# Side-chain swaps in a nanobody against a HIT domain-containing protein

The target is a HIT domain-containing protein from the bacterial candidate phyla.

Target sequence: MYNHEPENYTCPFCIYVSDSKFKYLVYKDDYLSAFISSAMWPHNPGIVIIIPNKHIENIYDMPDSLLAETHILAKKLALAMKIAYRCHGVSIRQHNEPAGNQEVMHYHFQIIPRYNNDDLYINHRKKSDILNDERLRFASLLKEQLKSDAN

Starting nanobody, numbered sequentially along the chain: QVQLVESGGGLVQAGGSLRLSCAASGSVDNVLEVGWYRQAPGKERELVAAIFNGGKITYADSVKGRFTISRDNAKNTVYLQMNSLKPEDTAVYYCNFFLLSFEDGKVEVKDYWGKGTPVTVSS

Backbone model:
């Protein structure tokens, strides 16, 4: 069995999806939401998370079509991030099950801005919370960039 | 450390013009957003105009067509040309530089705000 969610789990991402006033939203359609992560590694601020709007725990339970749409949205967001952040590269991660480093039991796809010598993998254990004001600023940057790209 | 020096505010009659300036001291490499915000008494601070990395310019709907933001990268200065001023433009105007500082891959977020410059538009 590959489901690890506790009984009576309160999913923080489902709360974000249902909150019409969620400030850190970057993109939302009928099936997917994307927002700025509350967490960061020391030199990689402004991480974007894509989630299905429906509560789906991990990759094993994701419909194939939704997996495909997630990757298409990830490409769009990565291109926007390259322009908006002027980052040197992008890393994409998706974690499944506790042994795979999944910490929130809702399927999520991470898009991480990368900079030369940023030591992302060396700093693995130095995760911290992004400041709320900074989180808002990154959300604005990407929202504005996505509007520009839609034209 | 960056310090922002704002100028150009003051009292003006409705229909008049003002040009705000904000000069940044120090290094302002990798600016992600530079812009002007304003706060009227009893209201929340709102975006007026911004230049985003990639060159996109955004204006609040209430100022579009009347205000023009511009930037002189050589002087590290951002300007707000405010034409056809209305009493509802009365506010304290703040400049803001939002950027990433770099030192050999050690990226840090920097969010610099000016002290604000008052603008009063009389009818």
């Amino acid at each position: 069995m590959y489901n690890h969610e506790p009984e009576n789990y309160t999913c923080p991402f489902c709360i974000y999806v249902s909150d019409s006033k969620f400030k850190y939203l970057v993109y939302k359609d009928d099936y997917l939401s994307a927002f700025i992560s509350s967490a960061m590694w020391p030199h990689n601020p402004g991480i974007v998370i894509i989630i299905p709007n429906k509560h789906i725990e991990n990759i094993y339970d994701m419909p194939d079509s939704l997996l495909a749409e997630t990757h298409i949205l990830a490409k769009k967001l990565a291109l926007a991030m390259k322009i908006a952040y002027r980052c040197h590269g992008v890393s994409i991660r998706q974690h499944n099950e506790p042994a795979g480093n999944q910490e929130v039991m809702h399927y999520h796809f991470q898009i991480i801005p990368r900079y030369n010598n940023d030591d992302l993998y060396i700093n693995h254990r130095k995760k911290s919370d992004i400041l709320n004001d900074e989180r808002l600023r990154f959300a604005s940057l990407l929202k504005e960039q996505l509007k520009s790209d839609a034209n | 450390q960056v310090q922002l020096v704002e100028s150009g505010g003051g009292l003006v009659q409705a229909g008049g013009s003002l040009r705000l300036s904000c000069a940044a001291s120090g290094s302002v490499d990798n600016v992600l957003e530079v812009g002007w915000y304003r706060q009227a008494p009893g209201k929340e601070r709102e975006l007026v105009a911004a230049i985003f990395n990639g060159g996109k310019i955004t204006y609040a709907d209430s100022v579009k067509g009347r205000f023009t933001i511009s930037r002189d990268n050589a002087k590290n200065t951002v300007y707000l040309q405010m034409n056809s001023l209305k009493p509802e433009d009365t506010a304290v105007y703040y400049c803001n530089f939002f950027l990433l500082s770099f030192e050999d891959g050690k990226v840090e977020v920097k969010d610099y705000w000016g002290k604000g410059t008052p603008v009063t538009v009389s009818s």

Nothing here is measured: every structure and every effect on binding is a computed prediction.

## The binder loops facing the target helices

How does L32F/D111E affect the binder's recognition of the target?

Prediction: Recognition suffers badly. In the starting design, our first baseline, L32 of CDR1 rests against the target's Y85 and L141, and D111 of CDR3 forms a salt bridge with the target's R137. The candidate has no reliable bound arrangement. Both swaps enlarge a contacting side chain, so crowding is plausible, but this pair cannot show which is responsible.

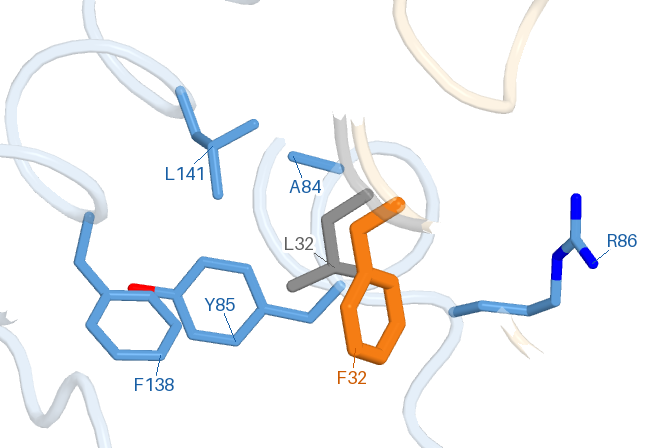
L32F overlaid on the earlier pose near target Y85, F138 and L141, with the old side chain gray, the new one orange and target residues blue. Each close-up shows one of several predicted models, with close polar atoms joined by dashes; the text counts only contacts that most of the models share.

Does F98R weaken binding?

Prediction: Yes, severely. The binder's F98, in CDR3, lies against the target's R137, F138 and L141. With arginine there, the complex cannot be placed with confidence. The swap removes a flat, hydrophobic ring and brings a positive charge toward R137, and either change could be costly.

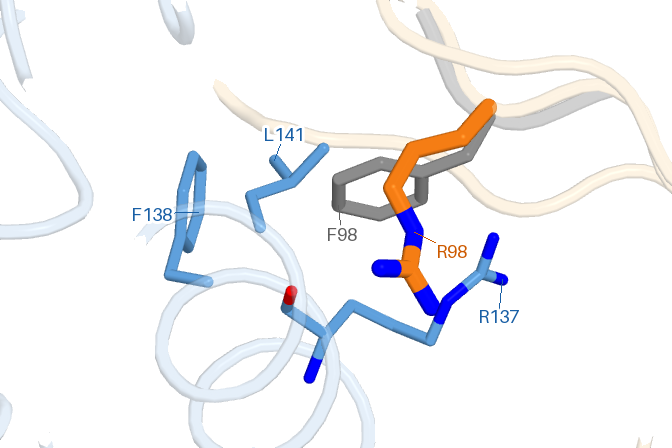
F98R overlaid on the earlier pose, with target R137, F138 and L141.

Plainly put, does D104F help or harm binding?

Prediction: Neither, really. The binder's D104, in CDR3, only grazes the target's N117, and phenylalanine finds no lasting partner. Nearby, binder K106 gains a hydrogen bond to the N117 backbone, while binder V107 stops packing against target H43. A large hydrophobic group seems to offer little without a surface to cover. The baseline stays.

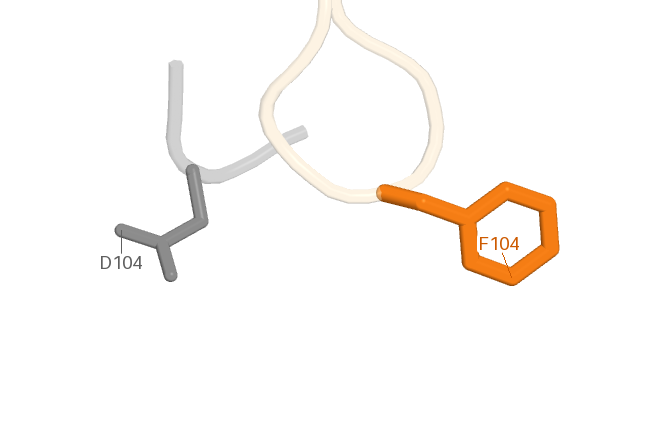
D104F with the old binder overlaid on the new pose and no target residue close enough to draw.

Does F52Y/T58S leave affinity intact?

Prediction: No, affinity actually increases. At CDR2 position 52, tyrosine covers the target's L141 and E144 as phenylalanine does. Serine at 58 only brushes E144, giving up threonine's hydrogen bond. The rest of the loop adjusts: N53 loses its hydrogen bond to the backbone of target I83 but settles against A84, and K56 gains one to the backbone of target K147. This reseating may explain the gain, though neither swap can be credited alone. Both enter the baseline.

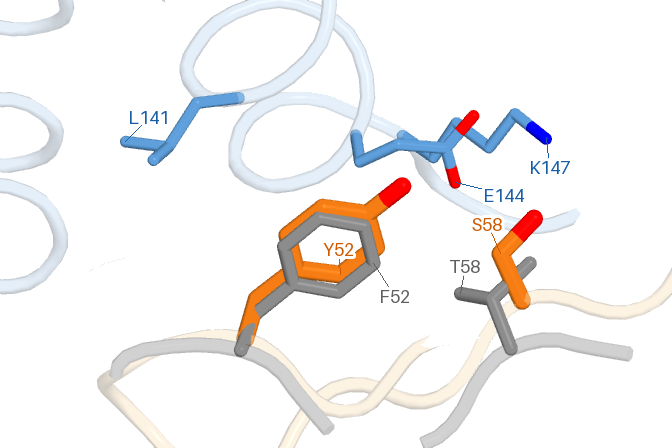
F52Y/T58S with target L141, E144 and K147.

What does L32M do to recognition?

Prediction: Recognition suffers greatly. The binder's leucine sits against the target's Y85 and L141, whereas the methionine candidate yields no dependable pose. Methionine is also hydrophobic, but longer, unbranched and more flexible. The site therefore appears to select for shape as well as greasiness.

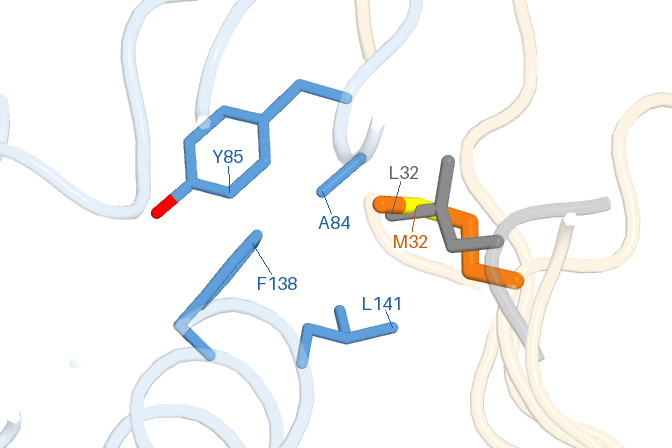
L32M with target A84, Y85, F138 and L141.

## The outer reach of CDR3

Does F102N/D104T weaken binding?

Prediction: No, binding looks unaffected. In the baseline, binder F102 and D104 only skim the target's Y115 and N117, respectively, and neither replacement holds a steady contact. Elsewhere, binder L32, K56 and F98 add packing against target F138, E144 and E134, respectively, without a clear benefit. These two loop positions seem tolerant, and the baseline is unchanged.

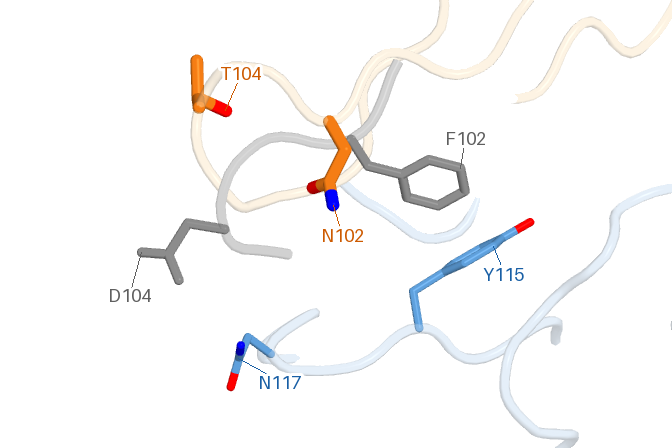
F102N/D104T with target Y115 and N117.

Is E108V a help or a harm to binding?

Prediction: It helps. Neither glutamate nor valine at this CDR3 position touches the target consistently, so the contacts do not explain the gain. A β-branched valine might steady the stretch between the binder's V107 and V109, which do contact the target, or removing a negative charge might help. Both ideas are conjecture. E108V joins the baseline.

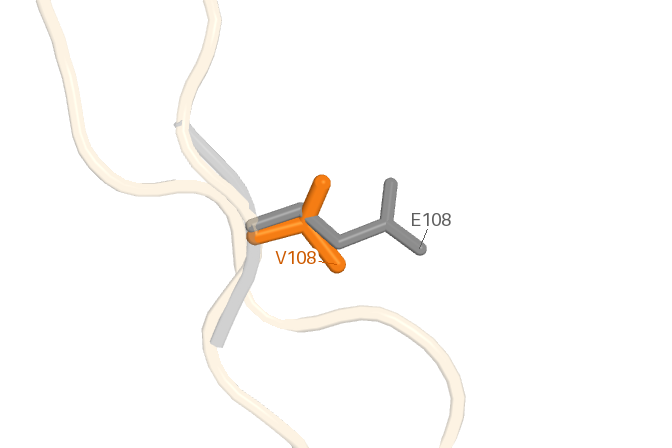
E108V, with no target residue near enough to draw.

Does affinity survive K106Q intact?

Prediction: No, affinity drops sharply. The binder's K106, in CDR3, leans on target H43, hydrogen-bonds to the N117 backbone and forms a salt bridge with D119. Glutamine keeps the first two contacts and makes hydrogen bonds to H43 and D119, while binder V107 gains packing on H43. The candidate looks well connected, yet it lacks the charge pair. Neutral hydrogen bonds apparently cannot replace lysine's attraction to D119.

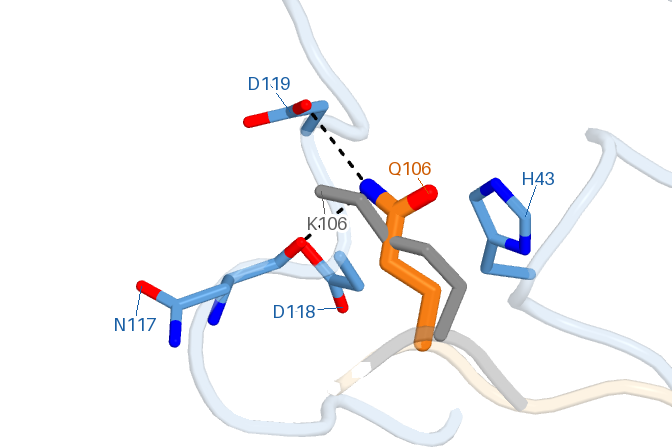
K106Q with target H43, N117, D118 and D119.

## The hydrophobic surface and its margins

How does L32F by itself affect recognition?

Prediction: Recognition suffers heavily. In the current baseline, binder L32 nestles among the target's Y85, F138 and L141. With phenylalanine, no convincing complex emerges. This swap is thus sufficient for a large predicted loss, and the cost of D111E in the first candidate remains unknown. Together with L32M, it suggests a space suited to leucine's compact, branched shape.

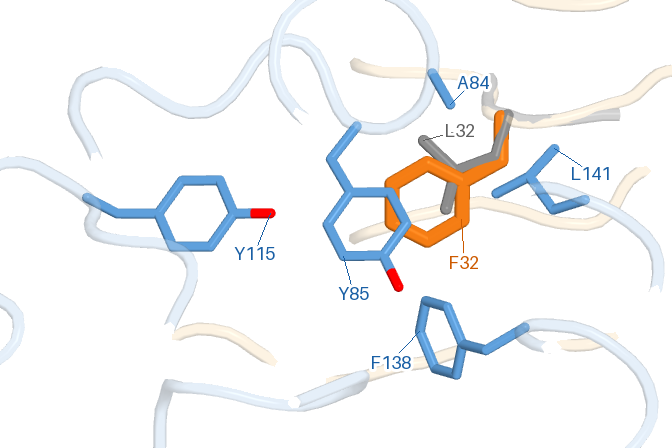
L32F with target A84, Y85, Y115, F138 and L141.

Does L100M weaken binding?

Prediction: Yes, it does. The binder's L100, in CDR3, lies against target Y115, and methionine reaches F138 as well. Other binder contacts shift: S58 gains a hydrogen bond to target E144, and V107 packs against H43. However, binder N30 loses its hydrogen bond to the backbone of target Y85, and binder N53 gives up both packing and hydrogen bonding at A84 for a bond to the I83 backbone. The longer side chain may buy its extra contact by disturbing the fit elsewhere.

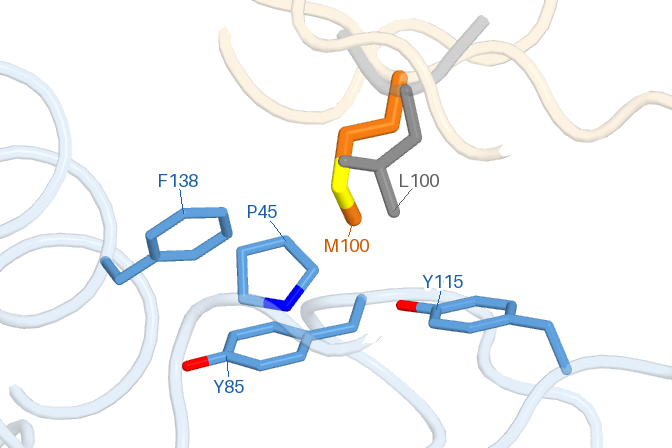
L100M with target P45, Y85, Y115 and F138.

In plain terms, does K106M/V109I help or harm?

Prediction: It harms binding. Methionine at binder position 106 still rests on target H43, but loses the bond to N117 and the salt bridge to D119. Isoleucine at 109, also in CDR3, meets the same target residues as valine: P45, E134 and F138. Binder V107 loses its packing on P45. Given K106Q, the missing charge is a likely contributor, although the swaps are not separated and the contacts do not explain why this loss is smaller.

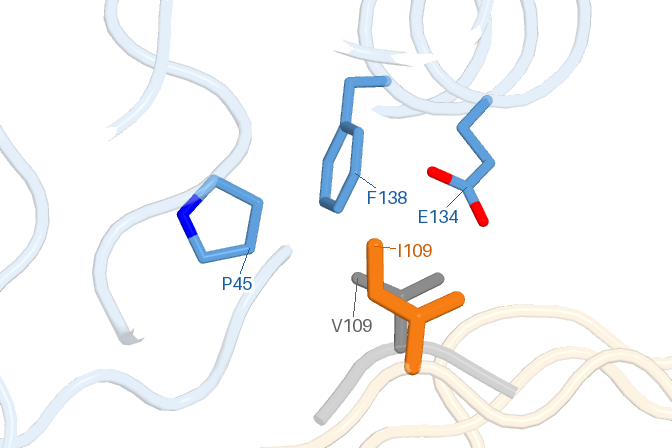
V109I with target P45, E134 and F138.

Does F98A leave affinity intact?

Prediction: No, affinity falls steeply. Alanine replaces the binder ring that covers the target's R137, F138 and L141 with a lone methyl group, and no trustworthy pose remains. Since alanine adds no charge, repulsion cannot be the only way to fail here. Losing the ring's broad packing surface seems to be enough.

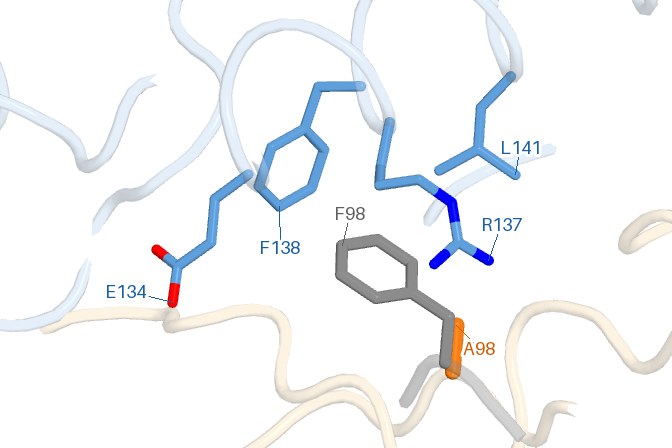
F98A overlaid on the earlier pose, with target E134, R137, F138 and L141.

What effect does G54R have on recognition?

Prediction: Recognition suffers. The binder's G54, in CDR2, scarcely meets target I83. Arginine packs against it, and binder N53 gains a hydrogen bond to the I83 backbone. In exchange, N53 loses its packing on target A84, binder N30 its bond to the Y85 backbone, and binder K56 its packing on target Q145. Glycine may allow a close approach or a loop shape that arginine does not. As with L100M, a shift of N53 from A84 toward I83 accompanies a poorer prediction.

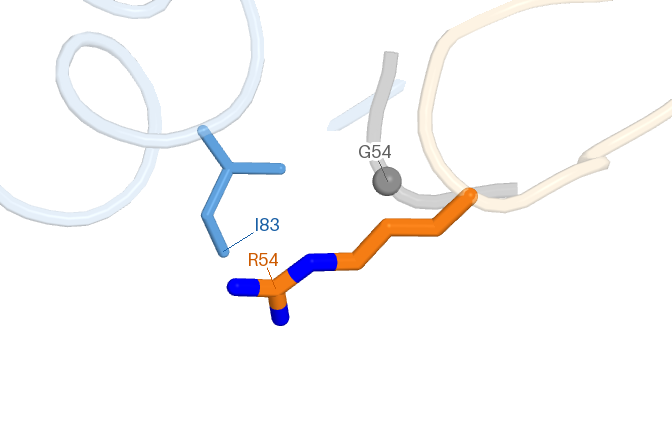
G54R with target I83.

## Around target R137

Does F98L weaken binding?

Prediction: Yes, drastically. Leucine keeps the hydrophobic character of the binder's F98, yet the contacts with target R137, F138 and L141 give way to a complex with no well-defined arrangement. Charged, tiny and aliphatic replacements all fare very poorly. The simplest inference is that this surface needs the breadth and flatness of an aromatic ring.

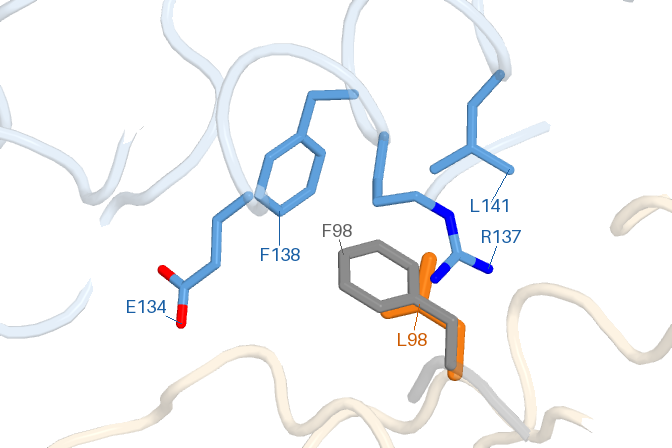
F98L overlaid on the earlier pose, with target E134, R137, F138 and L141.

Simply put, does D111N help or harm binding?

Prediction: It helps. The binder's D111 forms a salt bridge with target R137, which asparagine only grazes. Binder K56 and F98 gain packing on target E144 and E134, respectively, while binder L32 loses its packing on Y85. The contacts do not fully explain the gain. Because binder E33 also pairs with R137, a second acid may add little while being costly to strip of water. D111N enters the baseline.

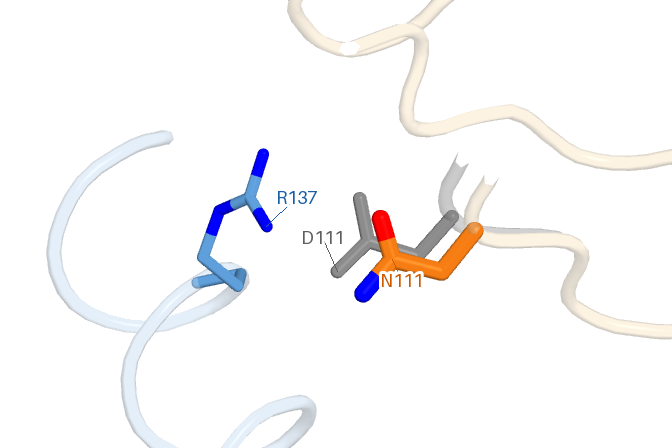
D111N with target R137.

## The interface as a whole

The best design carries F52Y/T58S/E108V/D111N. It is predicted to bind far better than the starting nanobody, with a confidently modelled interface.

Final sequence: QVQLVESGGGLVQAGGSLRLSCAASGSVDNVLEVGWYRQAPGKERELVAAIYNGGKISYADSVKGRFTISRDNAKNTVYLQMNSLKPEDTAVYYCNFFLLSFEDGKVVVKNYWGKGTPVTVSS

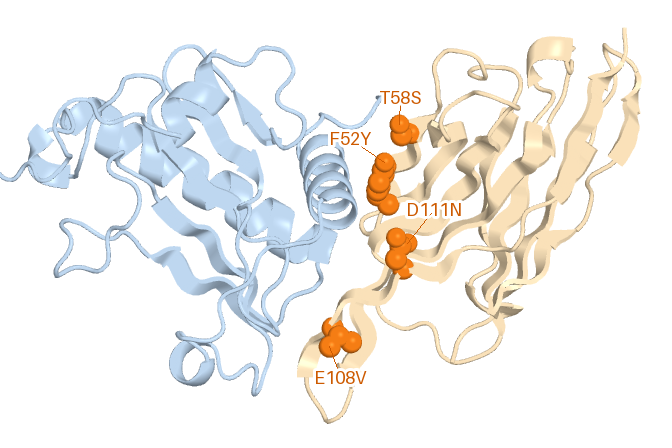
The final complex, with the target pale blue, the binder pale orange and side chains that differ from the start as orange spheres.

What does this target want from a binder? The predictions favor closely fitted hydrophobic side chains on the target helix bearing F138 and L141: leucine at binder position 32 and phenylalanine at 98. Beside them, binder L100, V107 and V109 cover the patch formed by target P45, Y115 and F138.

Around this core, the predictions favor lysine at binder position 106, facing target D119. Target R137 is held by the binder's E33, N96 and framework Y37, with neutral asparagine preferred to aspartate at 111. In CDR2, the favored arrangement pairs Y52 with S58, keeps glycine at 54, and sets N53 against target A84 and K56 near E144, K147 and D149. Valine is preferred to glutamate at binder position 108, while 102 and 104 tolerate the swaps tried.

The predictions argue against reshaping the binder's L32, removing the F98 ring or neutralizing K106. They also discourage longer side chains at 54 and 100, where an added contact comes with a poorer modelled fit overall.